The target is an MlaC/ttg2D family ABC transporter substrate-binding protein from Geminicoccus.

Target sequence: MPQTRRRLSSLIARTALLLALGSGALFGAGGRAEAAPAIGPDAFITAFGERAVAALDATRDDPAARRDRFAELMRSDVDMPKIAALVLGRAWRSADPDQRARFTEVFEQHLIGTYSRRFDSYAGERLEVAGQKPAGDDVLVASRVSAQGGQPIEVVWRVRDEGDRWQIIDASVEGVSMVLTWRNEFAAVIEQDGLDGLIDRLAKAQP

Starting 70-residue minibinder: MKKEFLSKFFSEEEYKKAKAEQEKEAEEVKKALEKGEFEFEDDLDEEVAKMFNSPEARNPPKFLEEIDKE

Predicted starting complex, target first:
């Protein structure tokens, strides 16, 4: 007889509720909210790509300014707290609030520093959205990134509706998830040095 | 120099390793889900399993082909 255990750990219905505010938008009215997010997830990624290209073009010769523009993009368009939690997995669940906050901060700075430097050689690549498909609560947006004359690189964005805006949860570059890559990398460090060791390593690796 | 943009994210060796690891993990998650034997401790584990079980993200050429069919 197979010993199968299914554990559906706690769900958190906690934050859920909120009172229905005063009904009827407060007094009345025709409360059909036609004001959803003004753009679709494909248009969000198109706009993100245009902002990224503009930022890279404006900062080709200014590494400090490029770092600042990457920080702006990350903070506005990327759900870093969610990504930090996905990357740490079980370690996030075991972490106390101070460890969570410190990891999220040093991880965000690590990504900003790493990728602002890697785009020092930005060669005018542009992003073109090719389509989308629902994936549970998320949407997968297919795109191509290409430079003059080169073969395009395929990037699939995972995005989530966070109320009145979209945010990026993952990017899969040529079939490789960045979140899952970082998760696997950090799991090895946590196994060796613990979460505080990972936090220290990320903090010290900053230029 | 075939994919200079990709090198901003991965060396060639890093890419091959990550792709192989993620393909292997995706297959393990798929088999566990098909058997009903996957254990989720919380919503984060479930979200990660969904990321592994996203063939569209792992195979962009096939994803683009499906989009073209409308």

The site spans a strand face around target Ala142 and Val156, nonpolar patches around Phe119 and Val176, and a basic helical edge bearing Lys82, Arg90 and Arg93. Every structure here is computed, and each binding outcome is a prediction drawn from those models. Swaps are made in the incumbent, the best binder so far, and judged against it. Residues numbered above 70 always belong to the target.

Step 1 is Lys8→Tyr in the binder's first helix, where the lysine packs against Arg118 and Phe119 and hydrogen-bonds to Arg118 and Ser121. Predicted affinity is essentially unchanged, and the swap is dropped. Tyrosine loses Arg118 but adds Tyr122, Ala123 and Glu125, apparently an even trade.

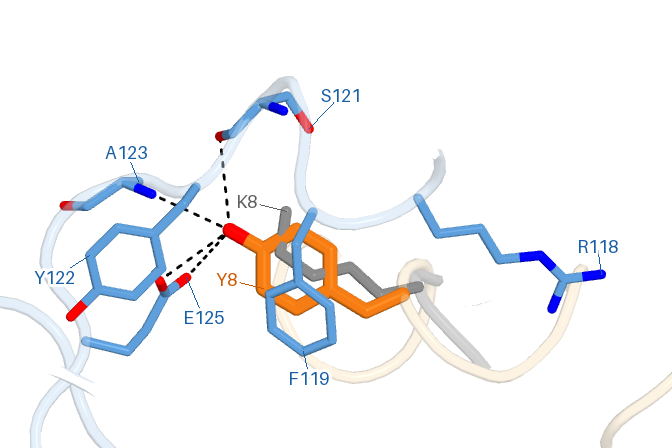
Lys8→Tyr near Arg118, Phe119 and Glu125, with the old side chain gray, the new one orange and target residues blue. Here and below, any dashes link polar atoms that lie close in one sampled model; the description keeps to bonds found in a majority of the models.

Step 2, Leu44→Asn, replaces a third-helix residue resting on Ala85 and Trp92. The modelled interaction holds level, so leucine stays. Asparagine hydrogen-bonds to Lys82 and touches Leu86, suggesting that this spot also accommodates a polar group.

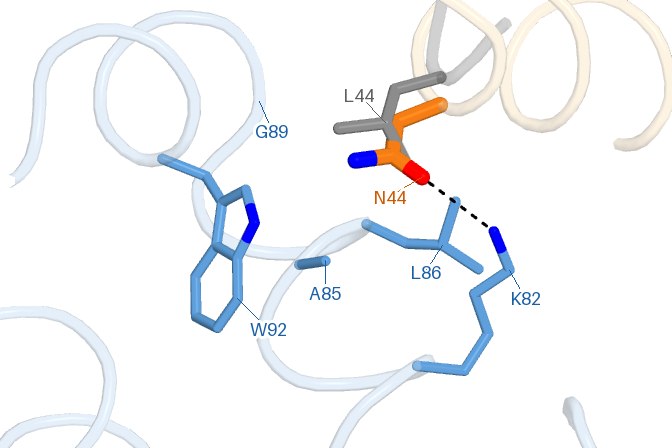
Leu44→Asn beside Lys82, Ala85, Leu86 and Trp92.

Step 3 combines Phe10→Tyr, Glu41→Arg and Phe63→Leu. Phe10, in a loop, contacts Val176, Met178 and Thr181; loop residue Glu41 pairs with Arg90 and Arg93; and Phe63, in the fourth helix, covers Gln132, Lys133, Leu140, Ala142 and Val156. The result is a far poorer predicted binder and is discarded. Tyr10 keeps only Val176, Leu63 keeps only Lys133 and Val156, and Arg41 puts positive charge near Arg90. Lost packing and repulsion may both contribute.

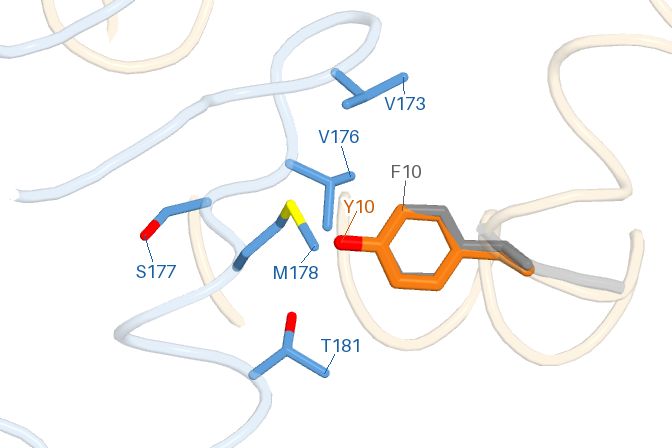
Phe10→Tyr near Val176, Met178 and Thr181.

Step 4 makes Lys3→Ala, Phe9→Tyr and Glu47→Arg. In the first helix, Lys3 has no stable partner, while Phe9 nestles among Tyr115, Phe119, Val173 and Met178. Glu47, in the third, forms salt bridges with Lys82 and Arg160. Predicted affinity is lower, and the set is rejected. Ala3 stays unengaged, Tyr9 packs only on Phe119 and Ile153, and Arg47 loses both bridges. The charge reversal is a plausible cause, though it is not isolated.

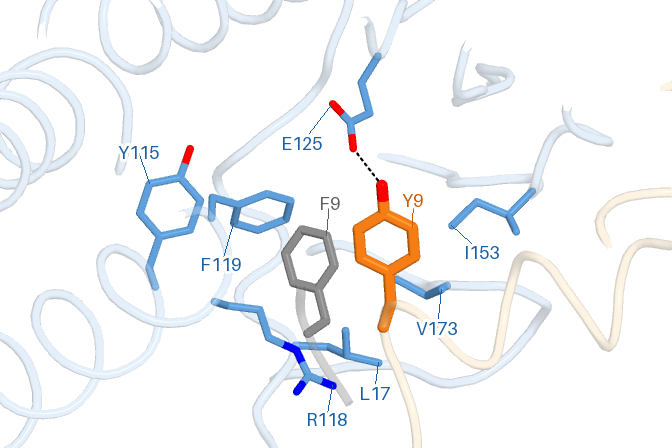
Phe9→Tyr among Tyr115, Phe119, Ile153 and Val173.

In step 5, Pro61→Ser alters a fourth-helix residue lying against Glu154. The modelled interaction gets stronger, and this design becomes the incumbent. Serine hydrogen-bonds to Glu154 through both backbone and side chain. Proline has neither an amide hydrogen nor a hydroxyl to offer, which probably explains the gain.

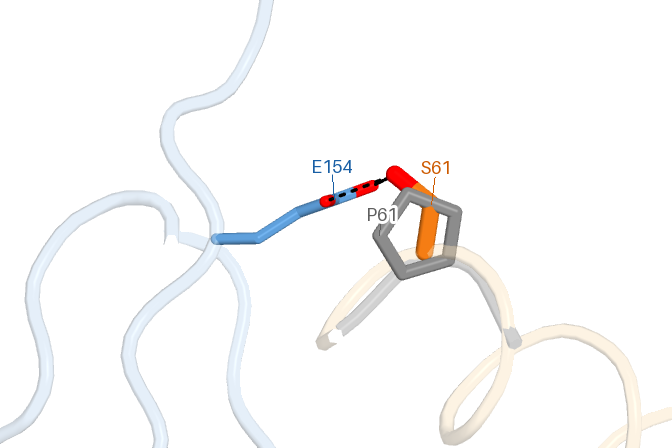
Pro61→Ser next to Glu154.

Step 6, Glu56→Phe, removes a loop carboxylate that pairs with Lys133. This variant is a poorer predicted binder and is set aside. The ring still touches Lys133, but the salt bridge is gone, and binder residues Ala57 and Pro60 also lose contacts. Packing alone seems an inadequate substitute for the charge.

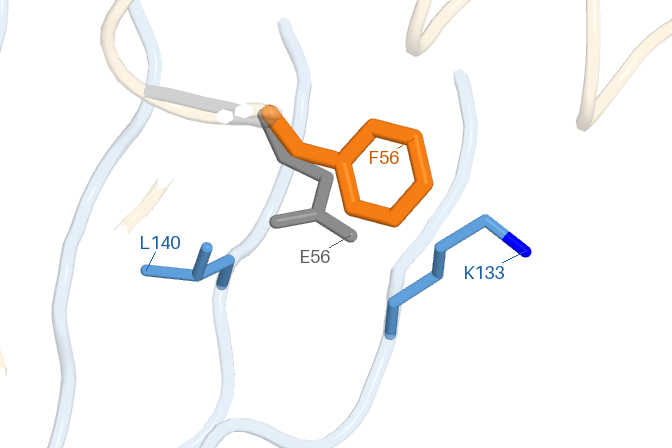
Glu56→Phe beside Lys133 and Leu140.

Step 7 brings Phe5→Ile, Leu6→Arg and Glu41→Tyr. In the first helix, Phe5 touches Phe119, Glu125, Val145 and Ile153, and Leu6 touches Glu174; Glu41 has no steady partner in this incumbent. Predicted affinity stays about level, and nothing carries forward. Ile5 exchanges Phe119 for Ser146, Arg6 still meets Glu174, and Tyr41 remains free, so these positions largely keep their roles.

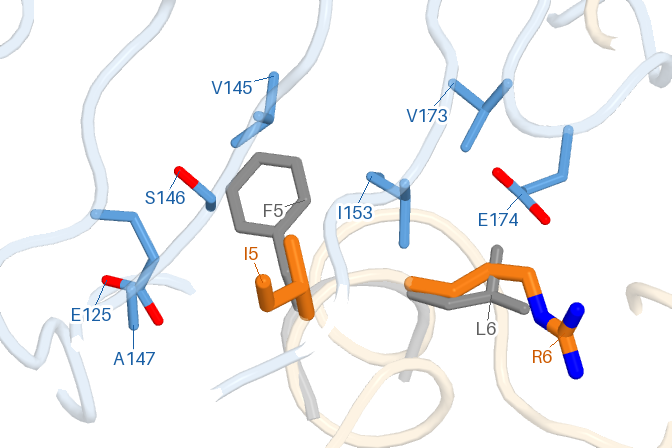
Phe5→Ile and Leu6→Arg near Val145, Ile153 and Glu174.

Step 8 introduces Glu41→Ala at that unengaged position, Leu44→Ile against Ala85 and Trp92, and Glu56→Asp opposite Lys133. The variant is a comparable predicted binder, so the incumbent stands. Ala41 only grazes the target, Ile44 adds Leu86, and Asp56 preserves the salt bridge. Together with step 6, this suggests that charge matters more than length at position 56.

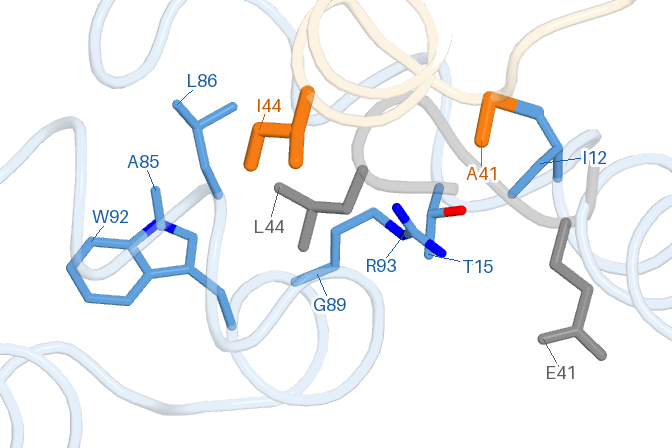
Leu44→Ile and Glu41→Ala near Ala85, Leu86, Trp92 and Arg93.

Step 9 is Phe63→Tyr, on the ring covering the strand face from Gln132 to Val156. The modelled interaction is about as strong as before, and phenylalanine is retained. Tyrosine packs on Lys133, Ala142 and Val156 and hydrogen-bonds to the Lys133 and Leu140 backbones, perhaps offsetting some lost packing.

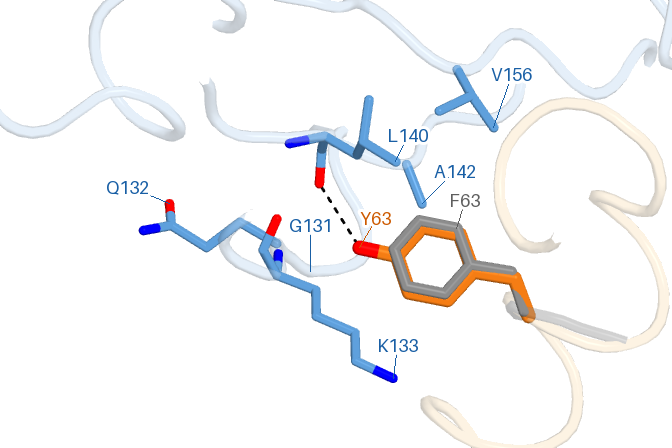
Phe63→Tyr against Lys133, Leu140, Ala142 and Val156.

Step 10, Lys3→Glu, reverses a charge that has no lasting target contact. Predicted affinity is much the same, and the swap is left behind. Glutamate finds no partner either, as expected for a position outside the interface.

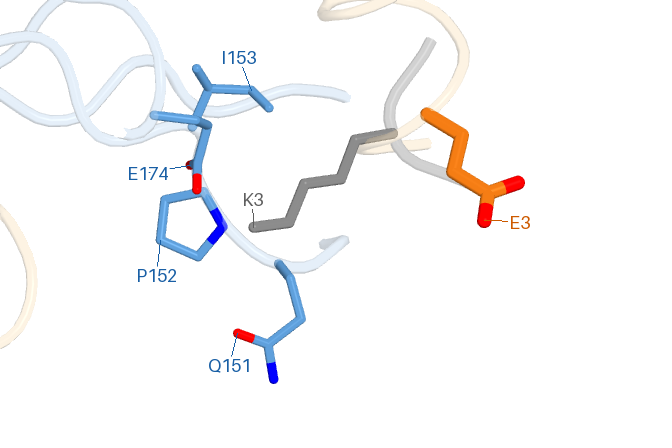
Lys3→Glu with Gln151, Ile153 and Glu174 nearby.

In step 11, Val48→Gly removes a third-helix side chain that leans on Arg183. The modelled interaction gets weaker, so valine remains. Glycine loses Arg183 and merely brushes Leu86. The missing packing is a likely cause, and glycine may also loosen the helix.

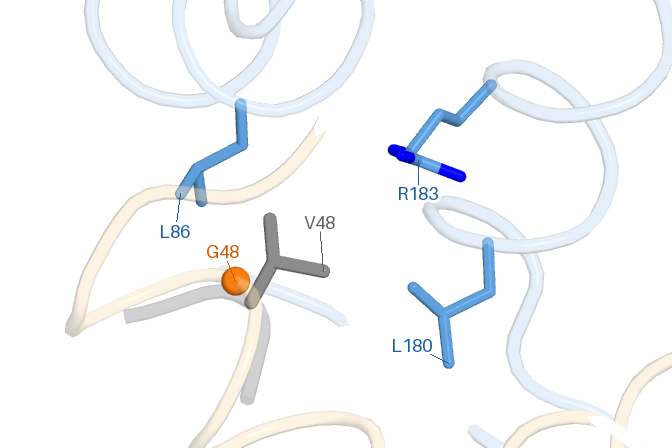
Val48→Gly near Leu86, Leu180 and Arg183.

Step 12 joins Lys8→Arg, Phe9→Tyr and Asp45→Glu. Lys8 contacts Arg118, Phe119 and Ser121, Phe9 occupies the patch between Tyr115 and Met178, and Asp45, in the third helix, has no regular partner. Predicted affinity shows no clear change, and the swaps are not kept. Arg8 pairs with Glu125 and Glu45 with Arg183, while Tyr9 packs only on Ile153 and Val173. Either the new bridges offset lost packing, or tyrosine costs little here.

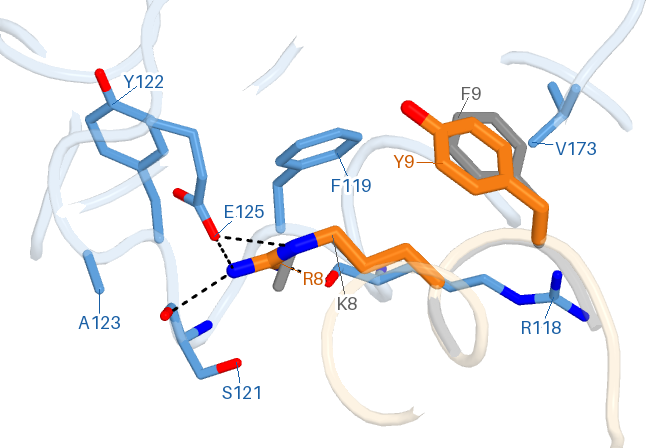
Lys8→Arg and Phe9→Tyr near Arg118, Phe119, Glu125 and Val173.

Step 13 comprises Glu47→Lys, Leu64→Val and Ile67→Thr. Glu47 bridges Lys82 and Arg160, while in the fourth helix Leu64 rests on Ala142, Arg144 and Glu154, and Ile67 on Ala130 and Gly131. Predicted affinity is far lower, and all are discarded. None of the new residues holds a stable contact, and binder Met51 slips off Asp170, Val179 and Leu180. Charge reversal and smaller side chains may each loosen an anchor, but their shares cannot be separated.

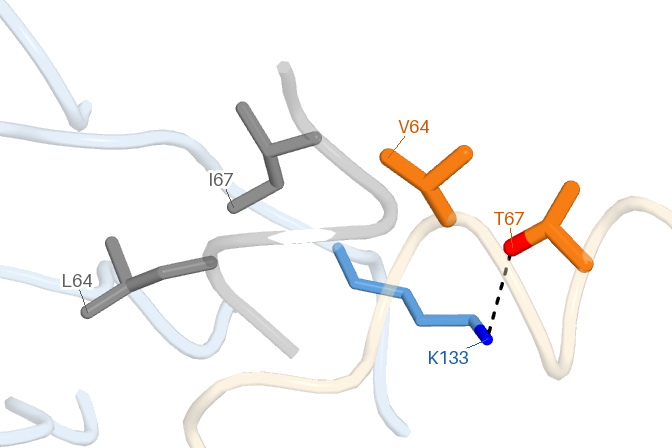
Leu64→Val and Ile67→Thr near Lys133, with the old binder laid onto the new pose.

Step 14, Gln22→Glu, changes a second-helix residue that packs on Val176, Ser177 and Leu180 and hydrogen-bonds to Ser177 and Thr181. The design is neither a better nor a poorer predicted binder, and glutamine stays. Glutamate keeps the Ser177 backbone bond and Leu180 contact, suggesting that the Thr181 bond is dispensable.

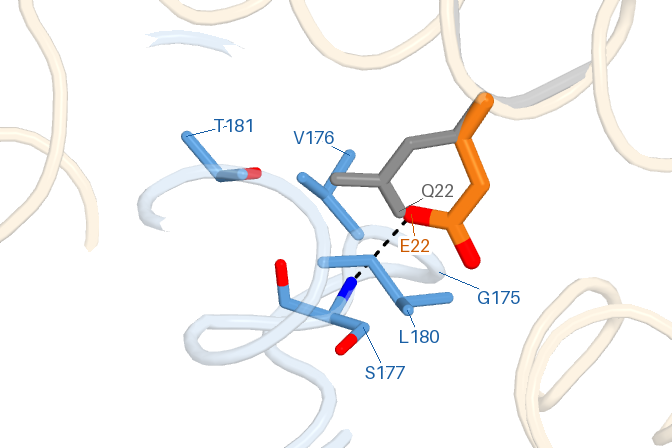
Gln22→Glu beside Ser177, Leu180 and Thr181.

Step 15 makes Lys50→Glu, Phe52→Tyr and Leu64→Tyr. In the third helix, Lys50 skims Arg158 and Phe52 sits on Leu180; Leu64 lies on Ala142, Arg144 and Glu154. Predicted affinity is higher, and all three swaps enter the incumbent. Glu50 has no steady contact. Both tyrosines keep the earlier packing, with Tyr52 adding a hydrogen bond to Asn184, and Tyr64 reaching Val156 and bonding to the Ser143 and Val155 backbones. Those added bonds plausibly help, though no swap can be credited alone.

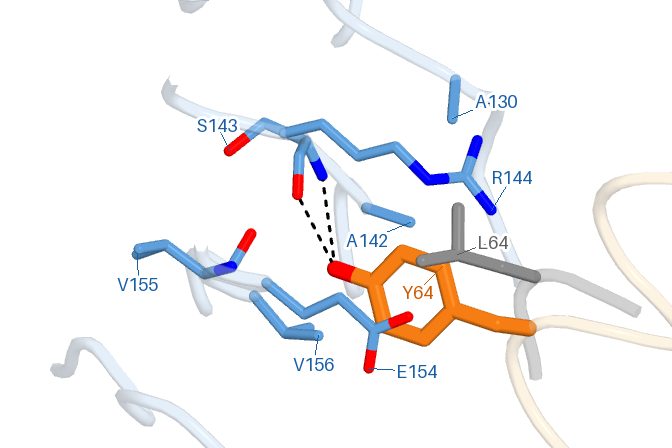
Leu64→Tyr among Ala142, Ser143, Arg144, Glu154, Val155 and Val156.

Step 16 applies Lys8→Tyr to the new incumbent, whose lysine contacts Arg118 and Phe119. The modelled interaction neither strengthens nor weakens appreciably, and lysine is kept. As in step 1, the ring trades Arg118 for contacts from Ser121 to Glu125, with no evident net benefit.

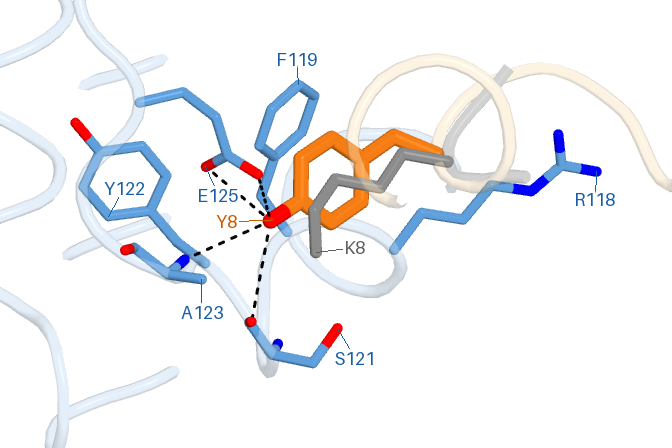
Lys8→Tyr near Phe119, Ser121, Tyr122 and Glu125.

Step 17 is Glu4→Gly, at a first-helix position with no steady target contact. Predicted affinity remains similar, and the swap is not adopted. Glycine also makes no contact, which may be why it is tolerated here, unlike at position 48.

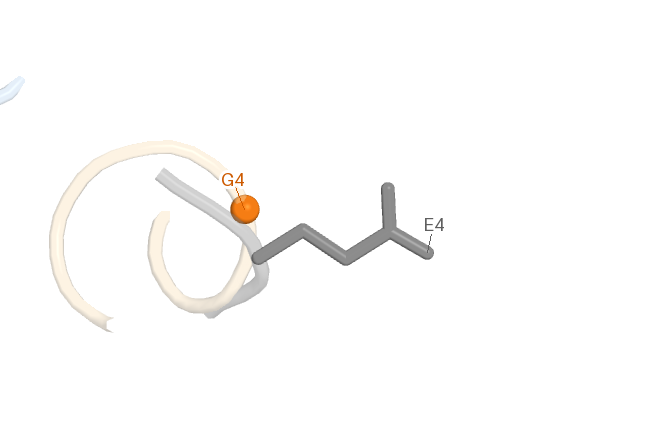
Glu4→Gly, with no target residue close enough to be drawn.

The best design overall comes from step 15 and carries Lys50→Glu, Phe52→Tyr, Pro61→Ser and Leu64→Tyr. It is a far better predicted binder than the start, with a confidently modelled interface. In this model Ser61 no longer holds Glu154 steadily, and Glu56 pairs with Arg158.

Final sequence: MKKEFLSKFFSEEEYKKAKAEQEKEAEEVKKALEKGEFEFEDDLDEEVAEMYNSPEARNPSKFYEEIDKE

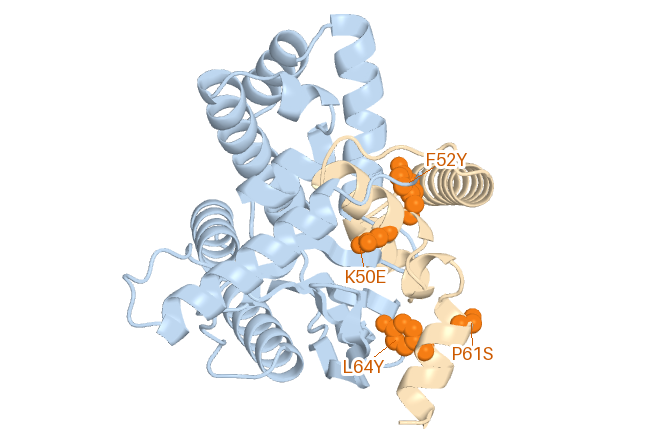
The final complex, target pale blue and binder pale orange, with side chains that differ from the start as orange spheres.

The predictions favor a binder that covers the target's nonpolar patches and meets its basic residues with acids. On the strand face, they favor aromatic rings at binder positions 63 and 64, with a hydroxyl at 64 reaching exposed backbone, alongside Ile67 and serine rather than proline at 61. Hydrophobic side chains at 5, 9 and 10 cover the Phe119 and Val176 patches, while Val48, Met51 and Tyr52 hold the helix around Leu180 and Arg183. Carboxylates suit position 47, facing Lys82 and Arg160, and position 56, near Lys133 and Arg158. Positions 3, 4, 8, 22 and 44 tolerate the swaps described above when made singly.

The changes to avoid are glycine at 48 and an aromatic ring in place of the acid at 56. Positive charge at 41 or 47 and smaller side chains at 63, 64 or 67 also accompany lower predicted affinity, although that evidence comes only from combined swaps.